Mutating a nanobody against an acylphosphatase

The target is an acylphosphatase from Acidobacteriota: MSAYRYFVKGRVQGVGYRYFVLQEAEALGIAGFARNLPDGRVEVVAEGPDEALGRFEDRLRQGPAFATVSTVERVDSAPRGDAGFHIR

The starting nanobody, numbered sequentially along its chain, is: EVQLLESGGGLVQPGGSLRLSCAASGFTFSKQIMSWVRQAPGKGPEWVSAISRKGTETDYADSVKGRFTISRDNSKNTLYLQMNSLRAEDTAVYYCAKLGYIGGRYEYYRGQGTLVTVSS

Backbone model:
Amino acid sequence: MSAYRYFVKGRVQGVGYRYFVLQEAEALGIAGFARNLPDGRVEVVAEGPDEALGRFEDRLRQGPAFATVSTVERVDSAPRGDAGFHIR
Amino acid sequence: EVQLLESGGGLVQPGGSLRLSCAASGFTFSKQIMSWVRQAPGKGPEWVSAISRKGTETDYADSVKGRFTISRDNSKNTLYLQMNSLRAEDTAVYYCAKLGYIGGRYEYYRGQGTLVTVSS
């Protein structure tokens, strides 16, 4: 079990990115949330098994067809014990 | 086989309204996040709106926020888009869409679309 915060830069707001992230988190059993930041980035807080998080991170970099992901920064985080994954 | 069938498009004057429908089959509709996307003539596709599986969370592109409302009826396997205060820039083919994993990549399944033309 690991927990991370991700900061996703690119054309990632207003293109369905957070809903793509929600769908992938639910498929992989990842808990946390995704939200739009005022500077145009998307913040993703994620917690789950190490293997699932590795796959999740790869999906964050790929994004859906309407998004263009430039960078994904990862920061270590303390586990929060979130139930499920939510859009904020 | 996934099928998405859009309807409700047509010609409308600026300021007018239309309601689009999408009949879904070939998958468990209630377990899928659904989206509307649109493509204006000569332009690339643009994401318009998305709705959660239960219909309790929605989001919109800034260009349509406040004018369009996405909804779903899981008992009828149907997705809707209510479009109000239509503008010429809303002219496009509108597609009902779901995200799928095909050939190692994430792609949107979409129907044939329904044309919305906003013209005076």
């Amino acid at each position: 079990m690991s927990a991370y915060r991700y900061f996703v830069k690119g054309r990632v707001q207003g293109v369905g990115y957070r809903y793509f992230v929600l769908q992938e988190a639910e498929a992989l059993g990842i808990a946390g949330f995704a939200r739009n930041l005022p500077d145009g980035r998307v913040e993703v807080v994620a917690e789950g098994p190490d293997e699932a998080l590795g796959r999740f991170e790869d999906r964050l970099r790929q994004g859906p067809a309407f998004a263009t992901v430039s960078t994904v920064e990862r920061v270590d985080s303390a586990p929060r014990g979130d139930a499920g994954f939510h859009i904020r | 086989e996934v099928q998405l069938l859009e309807s409700g498009g047509g010609l409308v004057q600026p300021g007018g309204s239309l309601r689009l429908s999408c009949a879904a089959s070939g998958f468990t509709f209630s377990k899928q996040i659904m989206s509307w996307v649109r493509q204006a003539p000569g332009k690339g596709p643009e994401w318009v709106s998305a709705i959660s599986r239960k219909g309790t969370e929605t989001d919109y592109a800034d260009s349509v926020k406040g004018r369009f409302t996405i909804s779903r009826d899981n008992s009828k396997n149907t997705l809707y888009l209510q479009m109000n205060s239509l503008r010429a820039e809303d002219t496009a083919v509108y597609y009902c869409a779901k995200l799928g994993y095909i050939g190692g990549r994430y792609e949107y399944y979409r129907g044939q679309g329904t044309l919305v033309t906003v013209s005076s």

All structures and changes in binding described here are computed predictions, not measurements.

The first design puts glutamine in place of Ile33 in CDR1 and glutamate in place of Tyr108 in CDR3. Ile33 lies against target Tyr19, Leu22 and Gln23, and Tyr108 against target Phe66. The pair is expected to reduce affinity. No reliable pose emerges, but polar replacements may suit these largely hydrophobic contacts poorly.

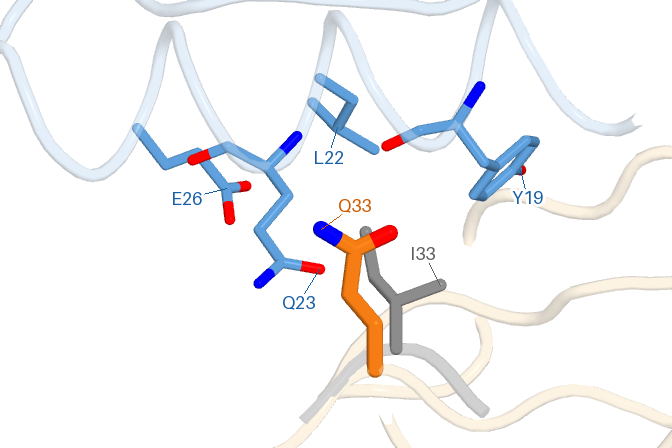
Glutamine (orange) in place of Ile33 (gray), with target Tyr19, Leu22, Gln23 and Glu26 (blue). These views use one predicted model apiece and draw its polar contacts as dashes; the discussion ignores those that don't recur across predictions.

Next come asparagine in place of Gly103 and glycine in place of Glu107, two CDR3 residues without lasting target contact. Predicted affinity is about the same, so the starting nanobody remains the working design. Neither new residue engages the target, although contacts shift elsewhere.

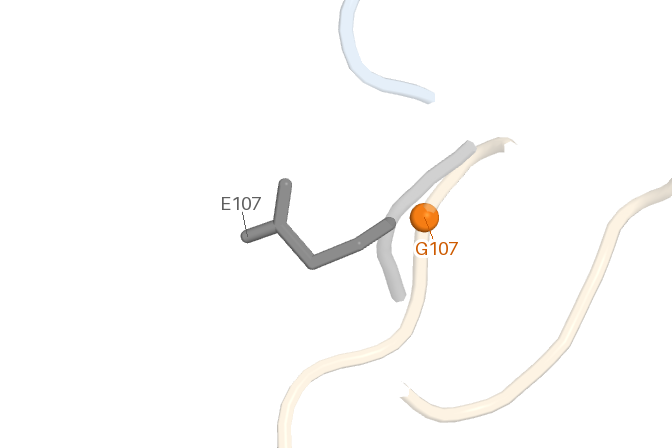
Glycine in place of Glu107, with no target residue close enough to draw.

Binder Tyr106 touches target Phe20, Glu24, Arg59 and Gln62, hydrogen bonding to Glu24. Tryptophan in its place, with glutamate in place of Tyr108 beside target Phe66, is expected to reduce affinity. The complex cannot be modelled confidently. Both designs with Glu108 fare worse, though neither isolates it.

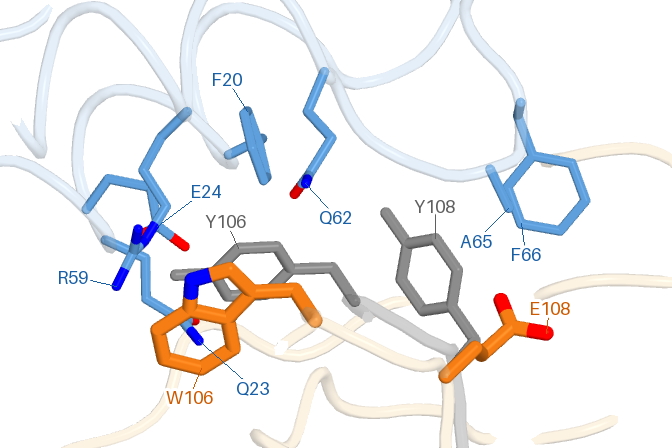
Tryptophan and glutamate in place of Tyr106 and Tyr108, with target Phe20, Glu24 and Phe66.

At those same contacts, asparagine in place of Tyr106 and phenylalanine in place of Tyr108 leave expected affinity essentially unchanged. Asn106 still meets target Phe20 and hydrogen bonds to target Gln62 and the Gly63 backbone, perhaps offsetting the lost ring. Phe108 keeps the contact with target Phe66 without a hydroxyl.

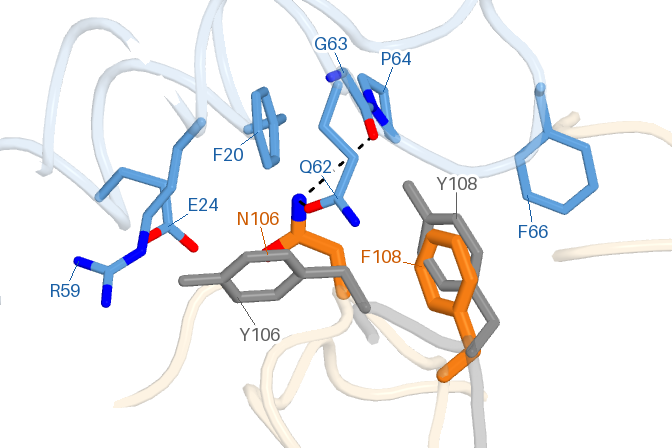
Asparagine and phenylalanine in place of Tyr106 and Tyr108, with target Phe20, Gln62, Gly63 and Phe66.

Another design has histidine in place of Gln32, which grazes target Gln23, and arginine in place of Lys54, a CDR2 residue with no steady partner. No real change in affinity is expected. Neither replacement holds on to the target, which may be why.

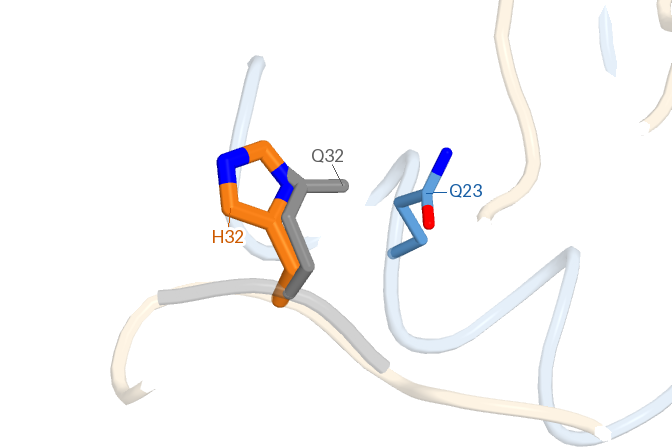
Histidine in place of Gln32, with target Gln23.

In CDR3, Leu99 rests on target Phe20 and Gln23, while Arg105 brushes target Gln62. Glutamine in place of Leu99 and asparagine in place of Arg105 are together expected to reduce affinity. The pose is uncertain, so the loss of leucine's hydrophobic packing is only a possible cause.

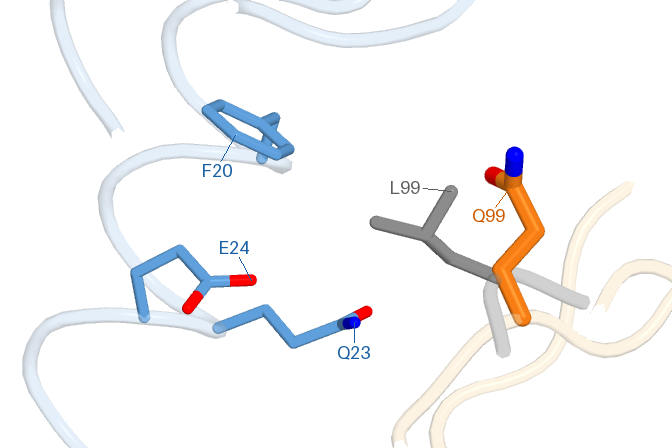
Glutamine in place of Leu99, with target Phe20, Gln23 and Glu24.

Phenylalanine in place of Ser52, which just reaches target Tyr19, is paired with leucine in place of Tyr108, the partner of target Phe66. Affinity is expected to fall. No dependable structure results; crowding at 52 or losing the ring at 108 could be responsible.

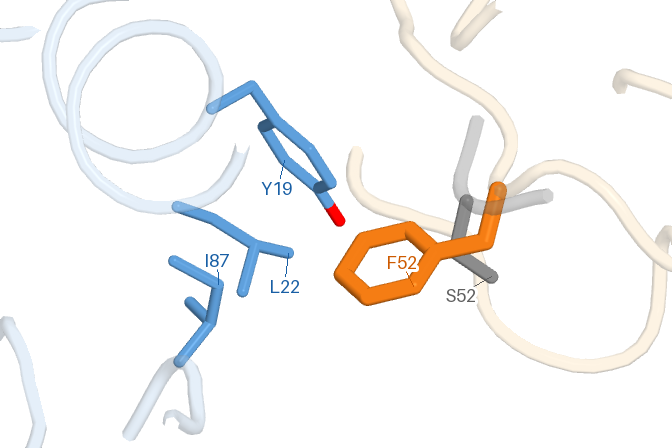
Phenylalanine in place of Ser52, with target Tyr19, Leu22 and Ile87.

Glycine in place of Glu107, which has no stable target contact, is now tried alone. Predicted affinity holds level, and the working design is still the original. Gly107 only skims target Ala65, and contacts gained by binder Ile33 and Arg53 bring no evident benefit.

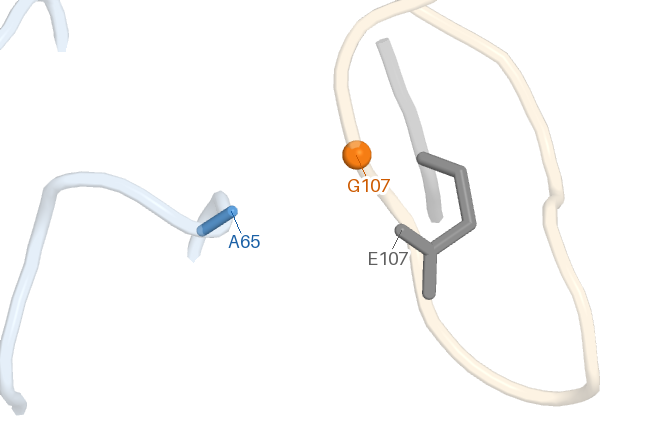
Glycine in place of Glu107, with target Ala65.

In CDR2, Glu57 and Thr58 both hydrogen bond through their backbones to target Tyr19. Leucine in place of Glu57 with isoleucine in place of Thr58 is expected to reduce affinity. Two hydrophobic side chains might disturb this stretch of backbone, but there is no trustworthy pose to check.

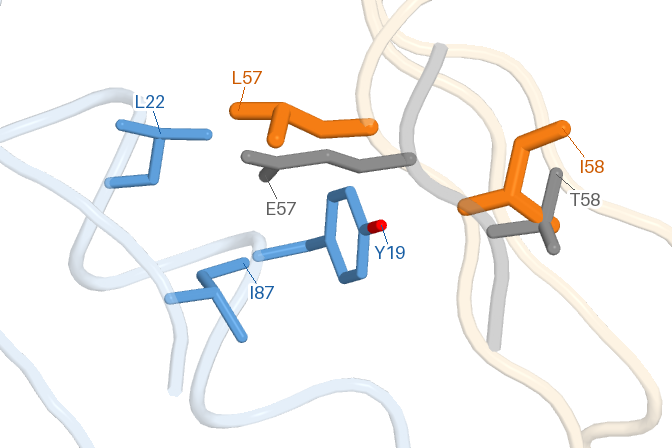
Leucine and isoleucine in place of Glu57 and Thr58, with target Tyr19, Leu22 and Ile87.

The next design has valine in place of Ile33, which sits on target Tyr19, Leu22 and Gln23, and serine in place of Arg53, which forms a salt bridge with target Glu26. It is expected to enhance affinity and becomes the working design. Val33 keeps all three contacts and adds a backbone hydrogen bond to Gln23, while binder Glu57 gains contact with target Ile87. Ser53 hardly reaches Glu26. The smaller valine may let CDR1 settle closer, outweighing the lost salt bridge.

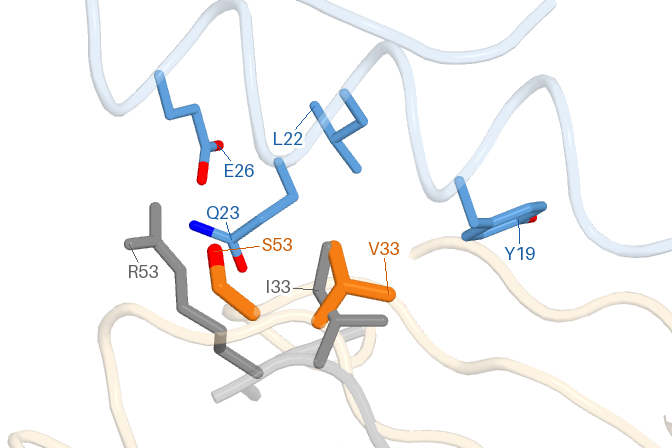
Valine and serine in place of Ile33 and Arg53, with target Tyr19, Leu22, Gln23 and Glu26.

Histidine in place of Thr58, whose backbone bonds to target Tyr19, is expected to enhance affinity and is carried forward. His58 makes the same bond, so the contacts do not explain the gain.

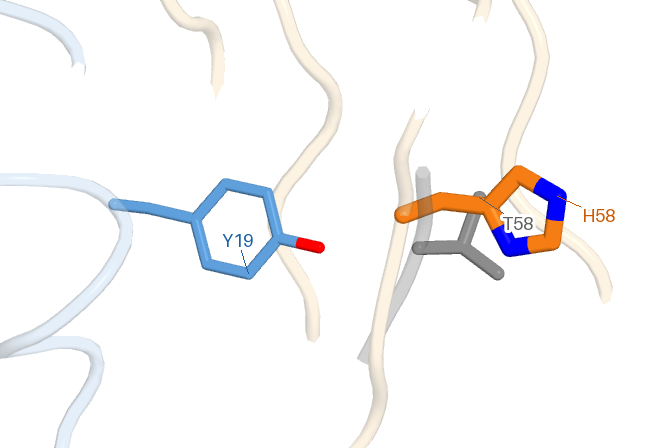
Histidine in place of Thr58, with target Tyr19.

Binder Asp59 forms a salt bridge with target Arg18 and touches Tyr19, while binder Tyr106 now hydrogen bonds to target Glu24 and Arg59. With glutamate in place of Asp59 and arginine in place of Tyr106, reduced affinity is expected. Glu59 keeps the salt bridge but loses a backbone bond to Tyr19. Arg106 pairs with Glu24, yet leaves target Phe20 and brings its positive charge near target Arg59, probably a poor trade.

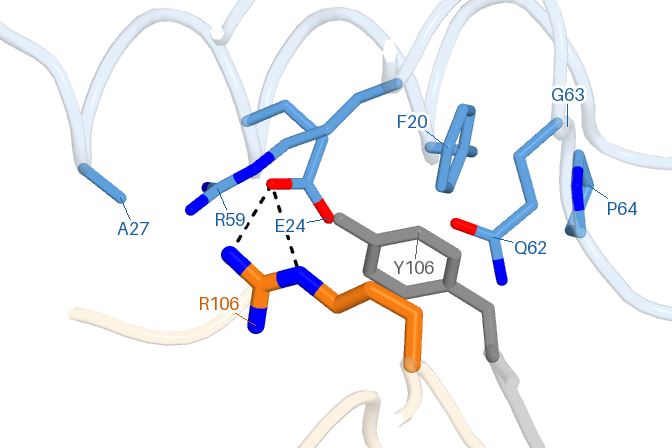
Arginine in place of Tyr106, with target Phe20, Glu24 and Arg59.

Lysine in place of Gln32 is combined with glycine in place of Glu107; the old residues lightly touch target Gln23 and Ala65, respectively. The combination is expected to enhance affinity, and both mutations join the working design. Their own contacts stay marginal, while binder Leu99 gains packing against target Gln23 and binder Tyr106 lets go of target Glu24. Gly107 alone was neutral earlier, hinting at a role for lysine, but the background has since changed.

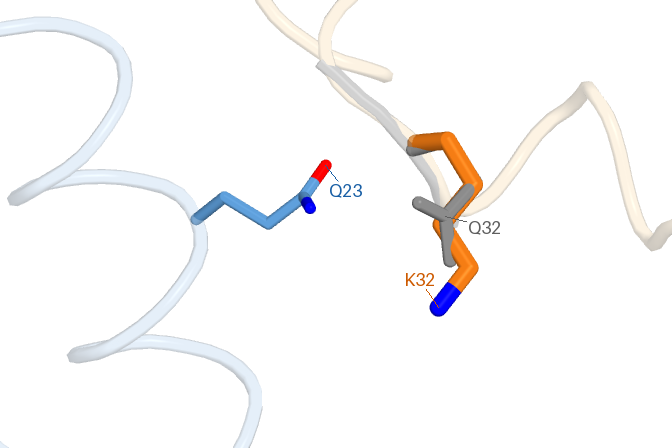
Lysine in place of Gln32, with target Gln23.

Asparagine in place of Asp59 removes the charge facing target Arg18 while keeping a similar shape. This is expected to reduce affinity greatly. Asn59 still contacts target Tyr19, but the salt bridge disappears, as does a backbone bond between binder Tyr106 and target Ala65. The missing charge pair is the likeliest cause.

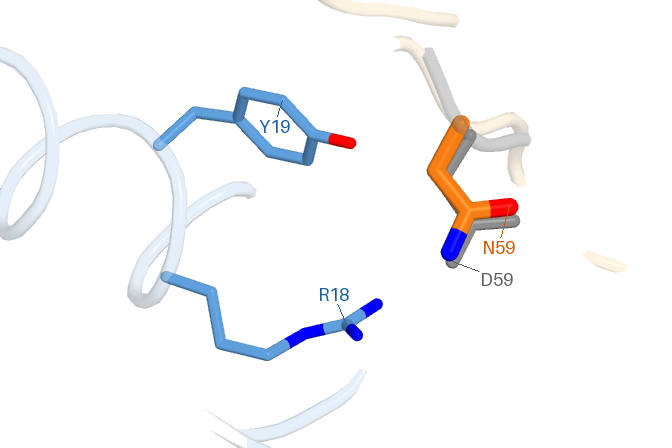
Asparagine in place of Asp59, with target Arg18 and Tyr19.

Proline in place of Arg105, which lacks a steady contact, comes with methionine in place of Tyr106. That tyrosine now lies against target Phe20, Arg59, Gln62 and Pro64, hydrogen bonding to Arg59 and, backbone to backbone, to Ala65. A large reduction in affinity is expected. Met106 retains only Phe20, and proline may also distort the loop.

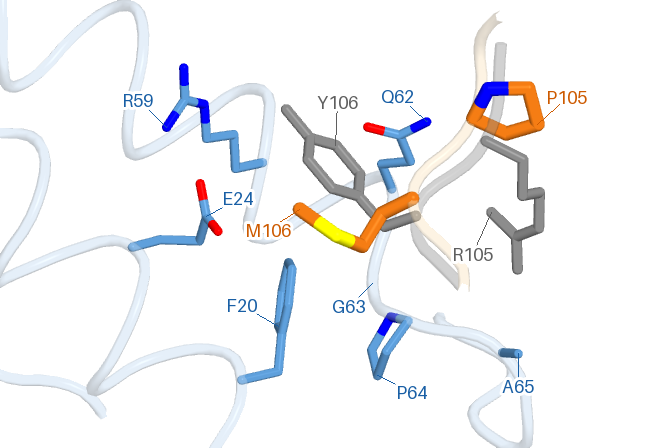
Proline and methionine in place of Arg105 and Tyr106, with target Phe20, Arg59, Gln62 and Pro64.

Binder Val33 touches target Leu22 and Gln23, with a backbone hydrogen bond to the latter. Isoleucine in its place, restoring the original residue, is expected to reduce affinity sharply. Ile33 adds contact with target Tyr19 but loses that bond, and the link from binder Tyr106 to target Ala65 goes too. This single mutation supports the idea that the smaller side chain seats the binder better.

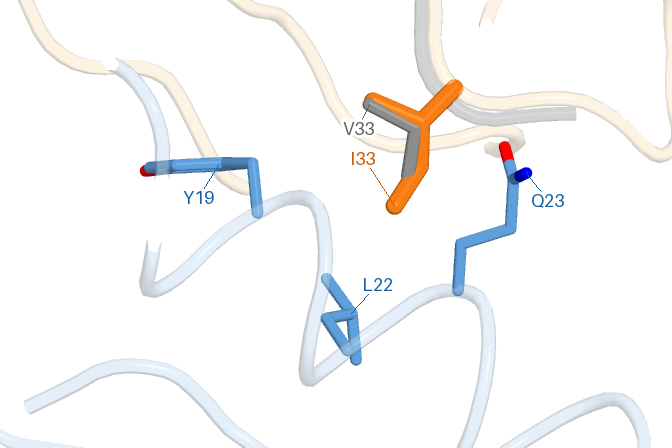
Isoleucine in place of Val33, with target Tyr19, Leu22 and Gln23.

Threonine in place of Arg105 alters a residue with no persistent target partner. Much lower affinity is predicted. Thr105 has no partner either, and binder Leu99 loses its packing against target Gln23. These contacts hardly explain so large an effect; loop shape or charge may matter.

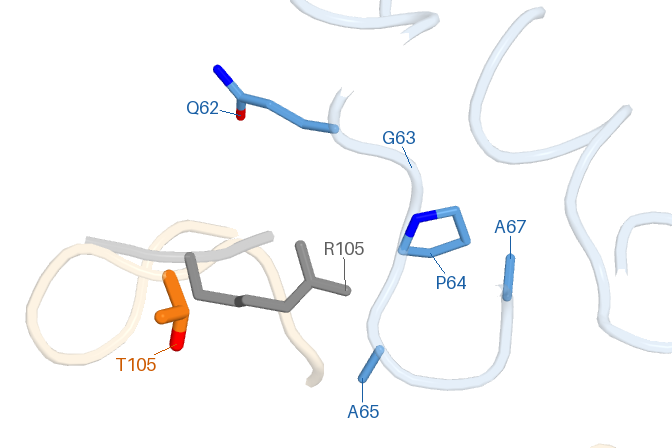
Threonine in place of Arg105, with target Gln62, Pro64 and Ala65.

Serine in place of Lys32, at the edge of target Gln23, accompanies threonine in place of Tyr106, which spans target Phe20, Arg59, Gln62 and Pro64. This design is expected to reduce affinity. Ser32 stays peripheral, while Thr106 touches Phe20 and hydrogen bonds to target Glu24. Binder Tyr101 picks up Arg59, perhaps without making up for the lost ring.

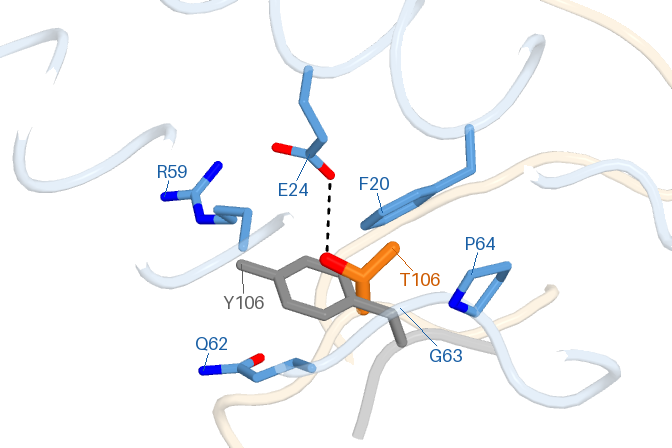
Threonine in place of Tyr106, with target Phe20, Glu24 and Arg59.

Arginine goes in place of both Ser53, which scarcely meets target Glu26, and Lys54, which has no regular contact. The pair is expected to enhance affinity and is kept. Arg53 lies against Glu26 and restores the salt bridge, and binder Glu57 gains packing with target Tyr19. Arg54 finds no partner, so the bridge is the more plausible cause, though it is not tested alone.

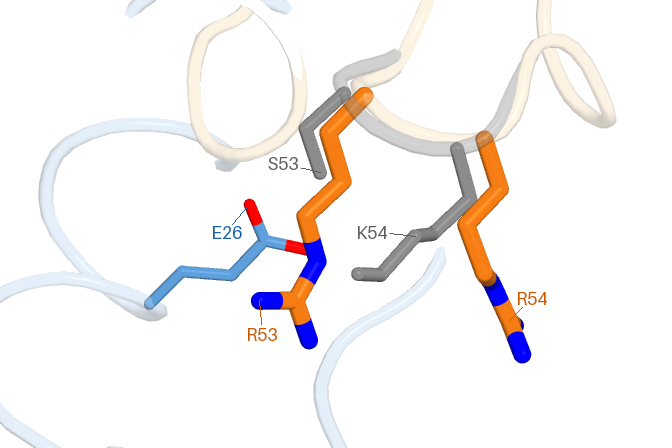
Arginines in place of Ser53 and Lys54, with target Glu26.

The best design differs from the start by Lys32, Val33, Arg54, His58 and Gly107. Together these are expected to enhance affinity greatly, and the interface is modelled with confidence.

Its sequence is: EVQLLESGGGLVQPGGSLRLSCAASGFTFSKKVMSWVRQAPGKGPEWVSAISRRGTEHDYADSVKGRFTISRDNSKNTLYLQMNSLRAEDTAVYYCAKLGYIGGRYGYYRGQGTLVTVSS

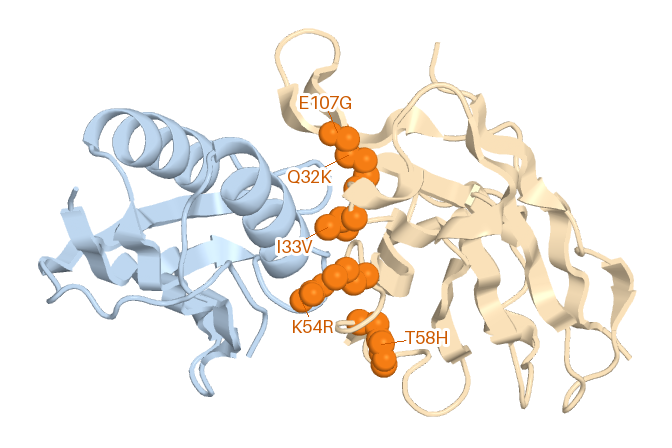
The final complex, with the target pale blue, the binder pale orange and side chains that differ from the start as orange spheres.

The predictions favor a binder that covers the target's exposed aromatic residues. Framework Val37, Pro45 and Trp47, never varied here, gather around target Phe66 with binder Tyr108, where phenylalanine also appears acceptable. Binder Leu99 and Tyr106 cover target Phe20, while CDR2 Ala50 and residues 57 to 59 meet target Tyr19, with histidine preferred to threonine at 58. Against target Leu22 and Gln23, binder position 33 does best with the small, hydrophobic valine.

They also favor complementary charges: an acid at binder position 59 for target Arg18, and probably arginine at 53 for target Glu26. Binder Arg105 and the pair of Lys32 and Gly107 are worth keeping despite little direct contact. The clearest things to avoid are isoleucine at 33, asparagine at 59 and threonine at 105. Paired mutations argue less firmly against glutamine at 33 or 99, bulk at 52, aliphatic residues at 57 and 58, losing the ring at 108, and replacing Tyr106, where only the design with asparagine holds its predicted affinity.